Nanobody side chains at a hydrophobic, acid-edged site on a Bacillota adhesin

This site on a Bacillota adhesin asks a binder to handle two kinds of chemistry at once. Its strands present nonpolar side chains, while acidic residues, a histidine and a helix-borne lysine lie among and around them. A binder has to cover the greasy surface while leaving the polar groups with partners or with access to water. The binder here is a 126-residue nanobody. All structures and effects described are computed, not measured in an experiment.

Target sequence: MKITNEAKPQIEQVLNDKNAQGLMMEVHESCCGKSPVFALVVFDENDNPELVNGIKVLIPEQYRDLAEKITIDLIDGELFVTGVEEHECCGHHDHDEGHCCHHNE

Starting nanobody: EVQLVESGGGLVQPGGSLRLSCAASGRVPFIPAMAWYRQAPGKGRELVAGITDDGRTEYADSVKGRFTISRDNAKNTLYLQMNSLRPEDTAVYYCAANPNFLLRPNFRNEDDFQYWGQGTLVTVSS

Predicted starting complex, target first:
Amino acid sequence: MKITNEAKPQIEQVLNDKNAQGLMMEVHESCCGKSPVFALVVFDENDNPELVNGIKVLIPEQYRDLAEKITIDLIDGELFVTGVEEHECCGHHDHDEGHCCHHNE
Amino acid sequence: EVQLVESGGGLVQPGGSLRLSCAASGRVPFIPAMAWYRQAPGKGRELVAGITDDGRTEYADSVKGRFTISRDNAKNTLYLQMNSLRPEDTAVYYCAANPNFLLRPNFRNEDDFQYWGQGTLVTVSS
Repeated sequence: MKITNEAKPQIEQVLNDKNAQGLMMEVHESCCGKSPVFALVVFDENDNPELVNGIKVLIPEQYRDLAEKITIDLIDGELFVTGVEEHECCGHHDHDEGHCCHHNE
Repeated sequence: EVQLVESGGGLVQPGGSLRLSCAASGRVPFIPAMAWYRQAPGKGRELVAGITDDGRTEYADSVKGRFTISRDNAKNTLYLQMNSLRPEDTAVYYCAANPNFLLRPNFRNEDDFQYWGQGTLVTVSS
């Protein structure tokens, strides 16, 4: 997993503003597949976060393979996750029909 | 993980008022964005209102001026005050939360919300 130099200061600012210590990776399963989600977290004594470009990130073992492929970047003033393998079932030319994918739950 | 539980739905006459609540719990101490969605019978789910942790709000045009979204960050609770209720407000109302701080929330994109409550039914009938 990577965090770009452009993204780093914006992440640090949010951590400071919200009195959080780092990021926790989760995966949201949707009609387009698996999407990484990063929540702000205060670590407990059992957490073993990693340093990614000086940012503490908690990556659950089950997400290790996905985490190795992704980058958090700042593009046009917004934070992005890049490097996620795409499932081309949503957001192409038929966004309006609402028939994106099957539900995962 | 976040769990959301709605309450406050019921039967009300046109012109009446209801207040919905949604209690959020779980390990994530900070939820950047929360919203109310609703789904009327035979229709798609639509945004009612959204609110950020710093109090920025957005409303559907159909409810603007009648509904007020608010949140209590200390209690992790989301509210919807519904005034001047109309029969077309009849729907199941859902609480939604986006714990993801990486993207600016688009309240109108329901795929931006990872966590959903079970829904609470609001019926407006004369």

In the starting model, CDR1 runs along target Ala39, Leu40 and Val41, and its Arg27 pairs with target Asp44 and Asp47. Asp53 of CDR2 forms a salt bridge with target Lys18. CDR3 sets Phe101 and Leu102 against nonpolar residues around target Phe38, and its far end meets target Glu26 and His28. Each step changes the template, meaning the best design so far, and is judged against it.

Step 1. Val28→Asn + Pro99→Ile alters CDR1 and CDR3 together. Binder Val28 rests on target Ala39, while Pro99 only grazes target Val37, Phe38 and Ala39. The variant is a far better predicted binder and becomes the template. Ile99 lies against target Glu26, Val37 and Ala39, whereas Asn28 makes only faint contact from Ala39 to Val41. Isoleucine plausibly covers strand surface that proline leaves open, although this step cannot divide the credit between the changes.

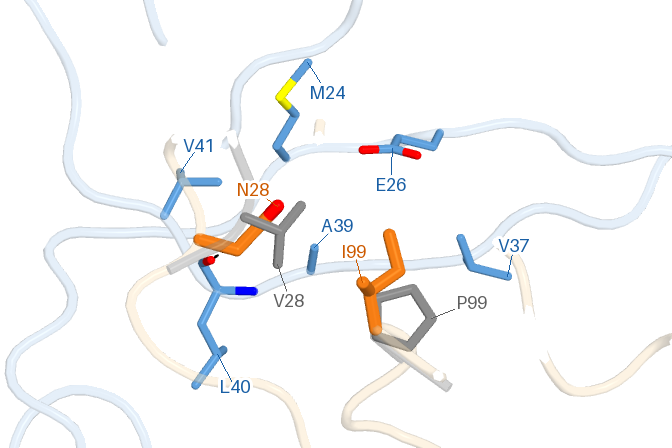
Val28→Asn + Pro99→Ile near target Glu26, Val37, Ala39 and Val41, with old side chains in gray, new ones in orange and target residues in blue. Each close-up shows one of several predicted models, with close polar atoms joined by dashes; the text counts only contacts that most of the models share.

Step 2. Ile99→Thr puts a smaller, more polar side chain where the isoleucine meets target Glu26, Val37 and Ala39. Predicted binding is reduced, and Ile99 stays. Threonine only brushes the target. Binder Arg27 gains a backbone hydrogen bond to target Val42 and a salt bridge to Asp44, while binder Glu1 loses its backbone bond to target Glu26. Since both side chains branch at the same atom, isoleucine's advantage probably lies in its greater nonpolar bulk.

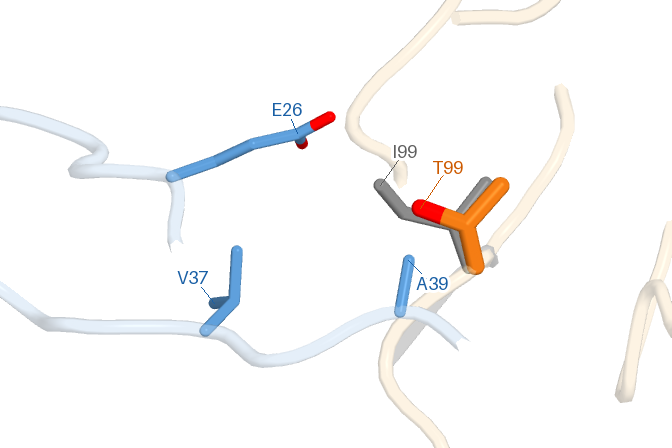
Ile99→Thr beside target Glu26, Val37 and Ala39.

Step 3. Ile99→Pro + Leu102→Gly replaces the same isoleucine along with the CDR3 leucine that sits on target Phe38 and Leu79. The calculation strongly disfavors the pair, and the template is kept. No reliable bound arrangement emerges, so there are no new contacts to read. Lost nonpolar surface and altered loop flexibility are both plausible causes, and neither change can be blamed alone.

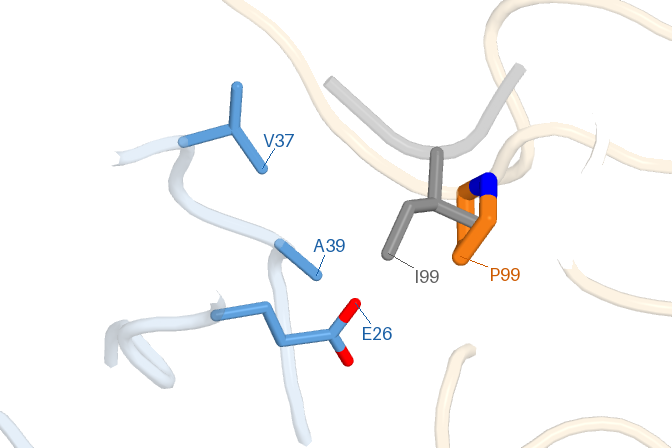
Ile99→Pro with target Glu26, Val37 and Ala39.

Step 4. Arg27→Tyr exchanges a CDR1 residue that leans on target Met24 and forms a salt bridge with Asp47. The change is predicted to be tolerated, but brings no clear gain and is not carried forward. Tyrosine contacts target Met24 and Val41 and hydrogen-bonds to Asp47. Binder Phe30 gains a backbone bond to target Leu40, while binder Glu1 loses its bond to target Glu26. Packing and a neutral hydrogen bond can apparently stand in for the charge pair.

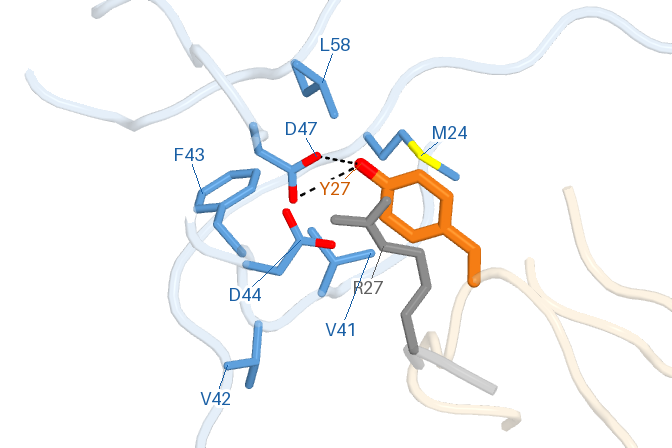
Arg27→Tyr among target Met24, Val41, Asp44 and Asp47.

Step 5. Gln114→Asp places a shorter, acidic residue late in CDR3, where the glutamine lies against target His28. The result is a poorer predicted binder, so Gln114 remains. Aspartate keeps the contact with His28 and even adds a hydrogen bond, so the contacts alone do not explain the loss. One possibility is the cost of partly burying a negative charge on the approach to target Glu26.

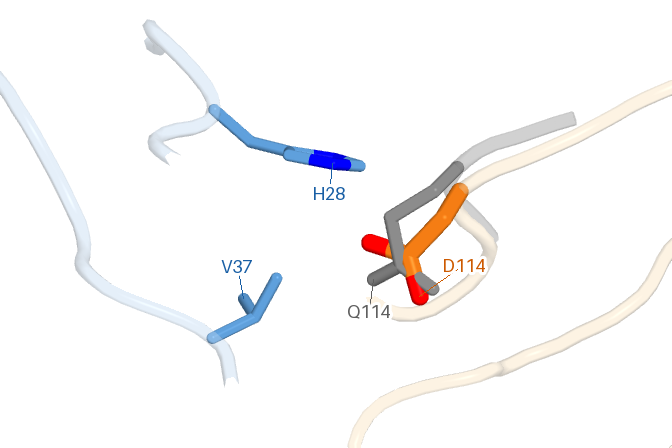
Gln114→Asp next to target His28 and Val37.

Step 6. Leu102→Gln gives a polar tip to the binder side chain that covers target Phe38 and Leu79. Predicted binding is essentially unchanged, and the template keeps leucine. Glutamine contacts target Leu79 and Val81, and neighboring binder Phe101 now also reaches target Ile11 and Leu79. The loop seems able to redistribute its packing across this patch.

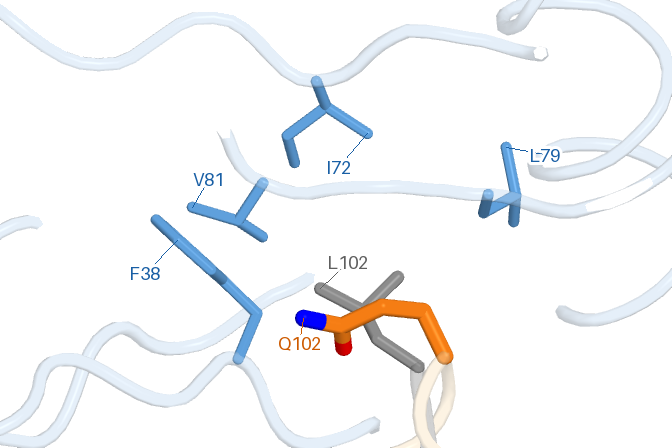
Leu102→Gln with target Phe38, Ile72, Leu79 and Val81.

Step 7. Tyr115→Val removes the CDR3 ring that rests against target Glu26 and hydrogen-bonds to it. This is predicted to be harmless, though it does not displace the template. Valine makes no lasting contact with the target. The tyrosine's bond therefore appears to be worth little overall, perhaps because water serves the glutamate about as well.

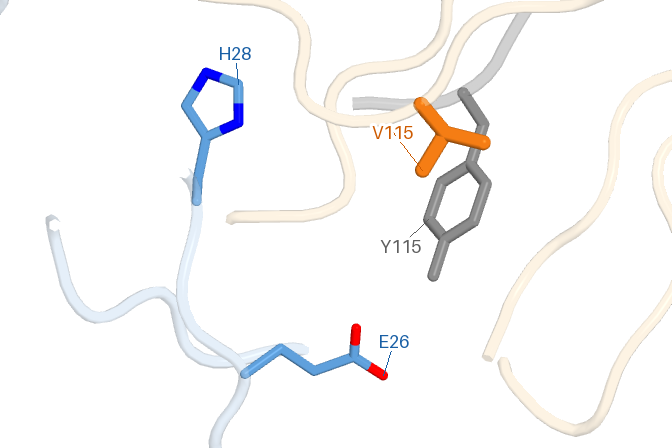
Tyr115→Val near target Glu26 and His28.

Step 8. Asn100→Leu substitutes a nonpolar side chain of similar size for the CDR3 asparagine touching target Val37. The change is predicted to be severely damaging and is dropped. Leucine still touches Val37, but other contacts vanish: binder Glu1 with target Glu26, binder Arg27 with target Met24, and binder Gln114 with target His28. Such scattered losses suggest that asparagine supports a loop shape that seats the whole nanobody.

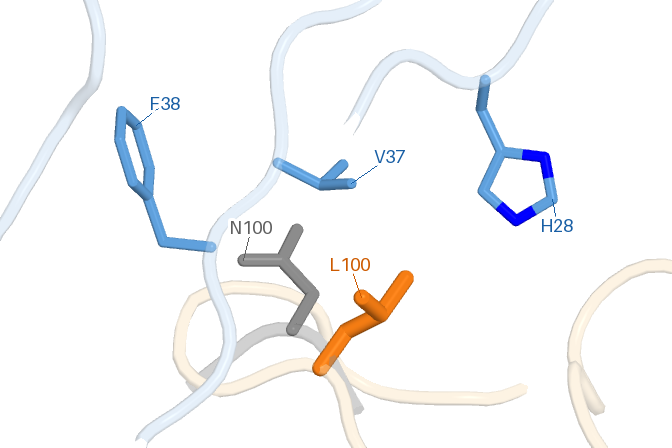
Asn100→Leu beside target His28, Val37 and Phe38.

Step 9. Phe101→Tyr adds a hydroxyl to the binder ring nestled among target Val14, Leu23, Phe38 and Leu40, at a position whose backbone bonds to that of Phe38. The calculation shows no clear preference, and Phe101 stays. Tyrosine preserves the backbone bond and contacts target Val14, Lys18 and Leu40, while binder Asn100 gains a hydrogen bond to the Phe38 backbone. Either ring seems adequate as long as the backbone pairing holds.

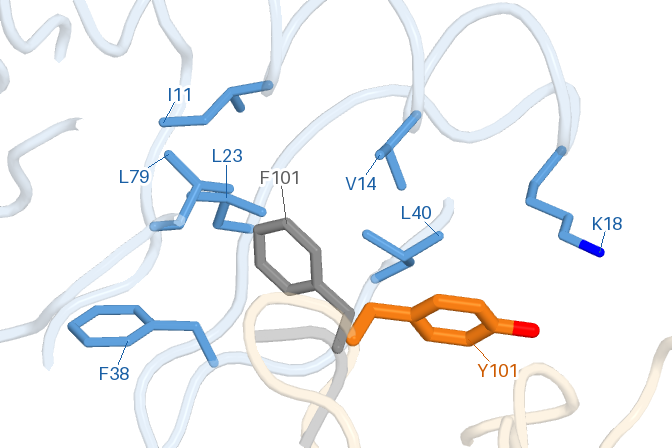
Phe101→Tyr among target Val14, Lys18, Leu23, Phe38 and Leu40.

Step 10. Arg104→Tyr + Asn109→Asp makes CDR3 more negative through residues that have no persistent contact with the target. Predicted binding stays about level, and neither change is kept. The new side chains also fail to engage the target, which probably explains the indifference.

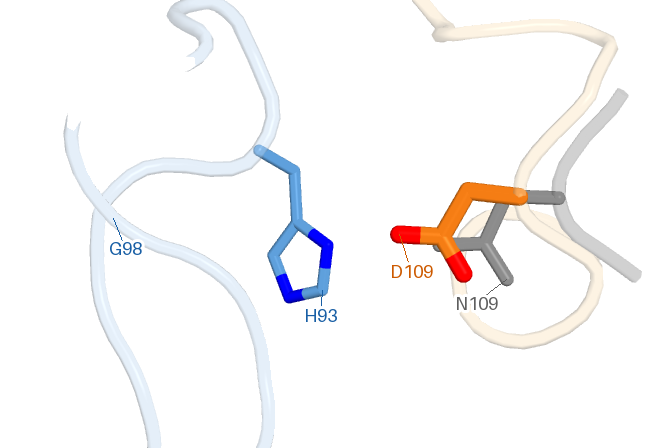
Asn109→Asp with target His93 and Gly98.

Step 11. Leu102→Trp + Tyr115→Asp enlarges the binder residue on target Phe38 and Leu79 and replaces the hydrogen-bond partner of target Glu26 with an acid. Together the changes are predicted to be harmful, and the template stands. Tryptophan covers target Phe38, Leu79 and Val81, and binder Arg27 and Phe101 gain contacts, but Asp115 sits close to the like charge of Glu26. Given that valine is tolerated at 115, repulsion is a likelier cause than loss of the tyrosine, although a cost from tryptophan cannot be excluded.

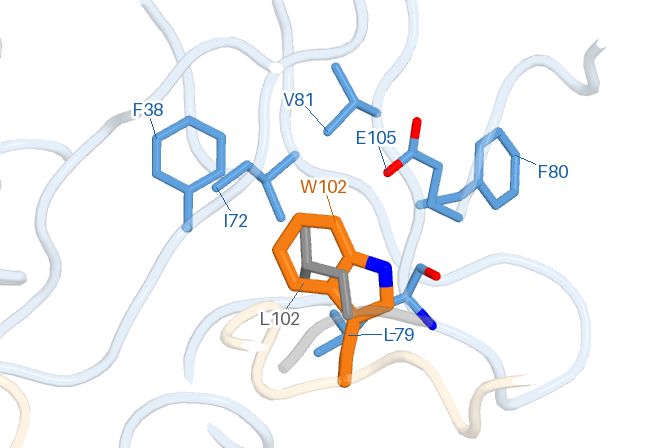
Leu102→Trp near target Phe38, Ile72, Leu79 and Val81.

Step 12. Tyr115→His offers a smaller ring in place of the one that touches and hydrogen-bonds to target Glu26. Predicted binding is improved, and His115 enters the template. Histidine keeps a hydrogen bond to Glu26. The backbone of binder Asp111 gains a bond to target His28, while that of binder Glu1 loses its bond to target Glu26. Histidine may suit the carboxylate better through its geometry or its ability to carry positive charge, or it may let this end of CDR3 settle closer.

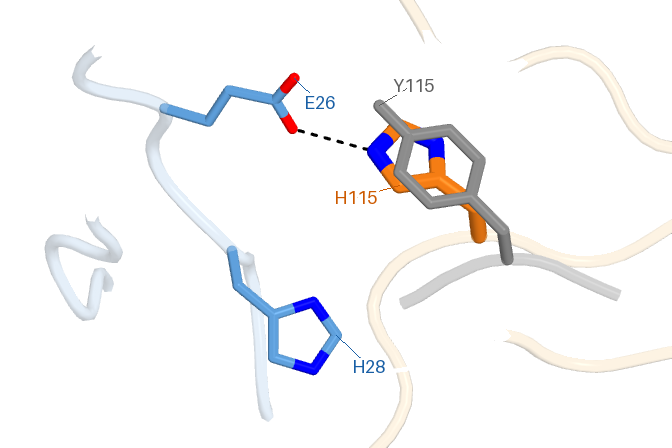
Tyr115→His beside target Glu26 and His28.

Step 13. Pro29→Glu introduces an acid into CDR1, where proline lightly skims target Leu40 and Val41. The variant is neither a better nor a poorer predicted binder, so the template is unaltered. Glutamate lies on target Val41, and binder Asn28 now contacts target Val42 and pairs with its backbone. The new charge is close to target Glu26, however, and repulsion may cancel those gains.

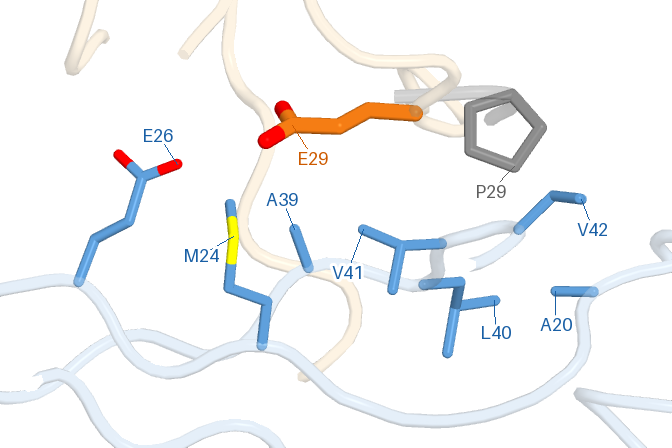
Pro29→Glu with target Glu26, Leu40, Val41 and Val42.

Step 14. Pro29→Val puts a branched, nonpolar side chain at the same loose contact with target Leu40 and Val41. The calculation favors it, and Val29 joins the template. Valine rests on Val41, and binder Asn28 again gains its contact and backbone bond with target Val42, although binder Ile99 loses touch with target Glu26. Both replacements for proline thus seem to free CDR1 to pair with the target backbone, and valine does so without an unfavorable charge.

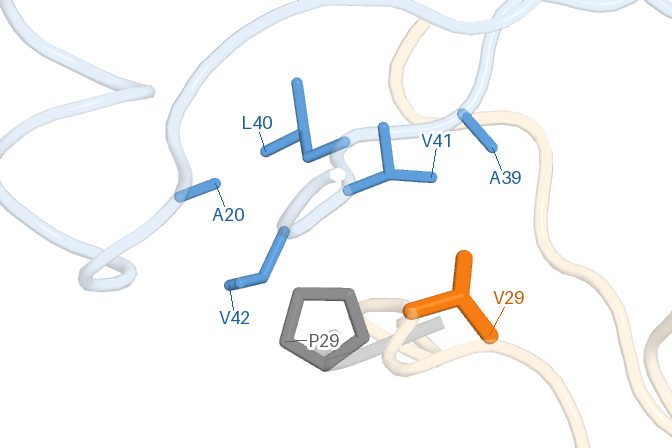
Pro29→Val along target Ala39, Leu40, Val41 and Val42.

Step 15. Ile99→Phe + Asn100→Val changes adjacent CDR3 residues that sit on target Ala39 and Val37, respectively. Predicted binding is sharply reduced, and both changes are discarded. Despite its size, phenylalanine makes only glancing contact with target Phe38 and Ala39. Valine still meets Val37, but binder Arg27, Leu102 and Gln114 lose their respective contacts with target Val41, Phe38 and Val37. The spread of losses recalls step 8 and suggests a distorted loop, to which either change could contribute.

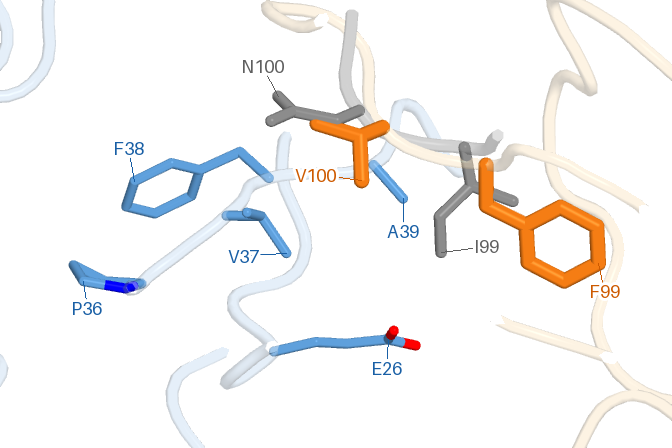
Ile99→Phe + Asn100→Val near target Glu26, Val37, Phe38 and Ala39.

Step 16. Arg27→Leu + Asp111→Lys removes a charge in CDR1 and reverses one in CDR3. Binder Arg27 lies on target Met24 and Val41 and pairs with Asp47, while binder Asp111 touches target Ser30 and bonds through its backbone to His28. The combination is predicted to be damaging and is not adopted. Leucine finds no stable contact, lysine only grazes target Cys89, and the nanobody shifts, with its Ile99 regaining contact with target Glu26. Lost anchoring in either loop could account for the result.

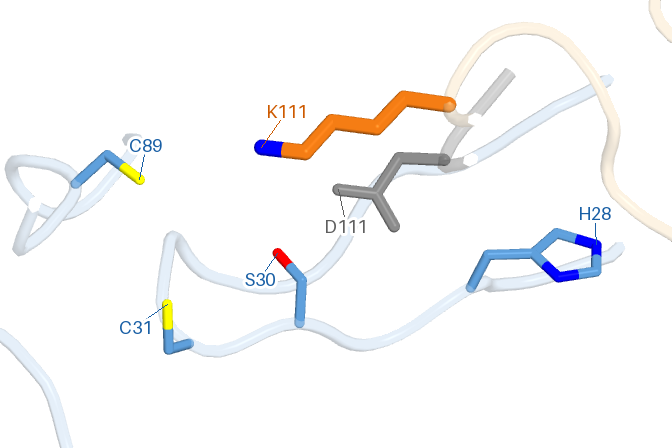
Asp111→Lys with target His28, Ser30, Cys31 and Cys89.

The best design is the template from step 14, which carries Val28→Asn + Pro29→Val + Pro99→Ile + Tyr115→His. It is a far better predicted binder than the start, and its interface is modelled with confidence.

Final nanobody: EVQLVESGGGLVQPGGSLRLSCAASGRNVFIPAMAWYRQAPGKGRELVAGITDDGRTEYADSVKGRFTISRDNAKNTLYLQMNSLRPEDTAVYYCAANINFLLRPNFRNEDDFQHWGQGTLVTVSS

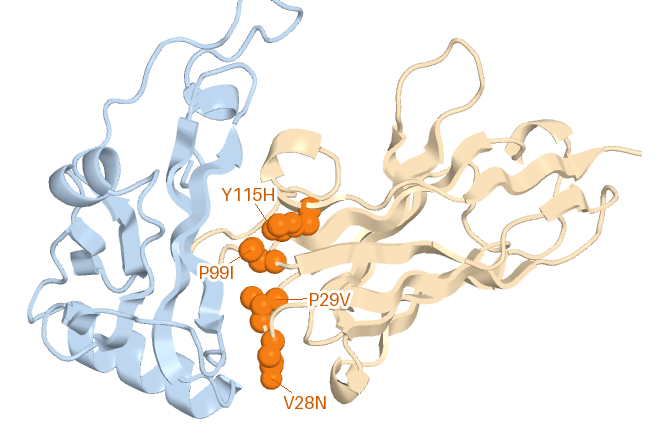
The whole final complex, with the target in pale blue, the binder in pale orange and side chains that differ from the start as orange spheres.

The predictions favor a binder that combines nonpolar packing on the target's strands with backbone hydrogen bonds to target Phe38, Leu40 and Val42, supplied here by binder Phe101, Phe30 and Asn28. In CDR3, they favor isoleucine at 99 over target Ala39, asparagine at 100, and an aromatic ring at 101, where phenylalanine and tyrosine do about equally well. Position 102 accepts leucine or glutamine against target Leu79. In CDR1, they favor valine at 29 against target Val41, and a residue at 27, such as arginine or tyrosine, that can both lie on target Met24 and donate a hydrogen bond to Asp47. Binder Phe30 and Asp53 engage target Lys18, but alternatives to them are untested.

At the polar edge, the predictions favor histidine at 115 facing target Glu26 and glutamine at 114 on target His28. They argue against a smaller, polar residue at 99 and against aliphatic replacements for Asn100, even though its target neighbor is nonpolar. New acids near target Glu26 and His28 also look best avoided, since variants carrying them at binder positions 29, 114 or 115 show either unchanged or reduced predicted binding.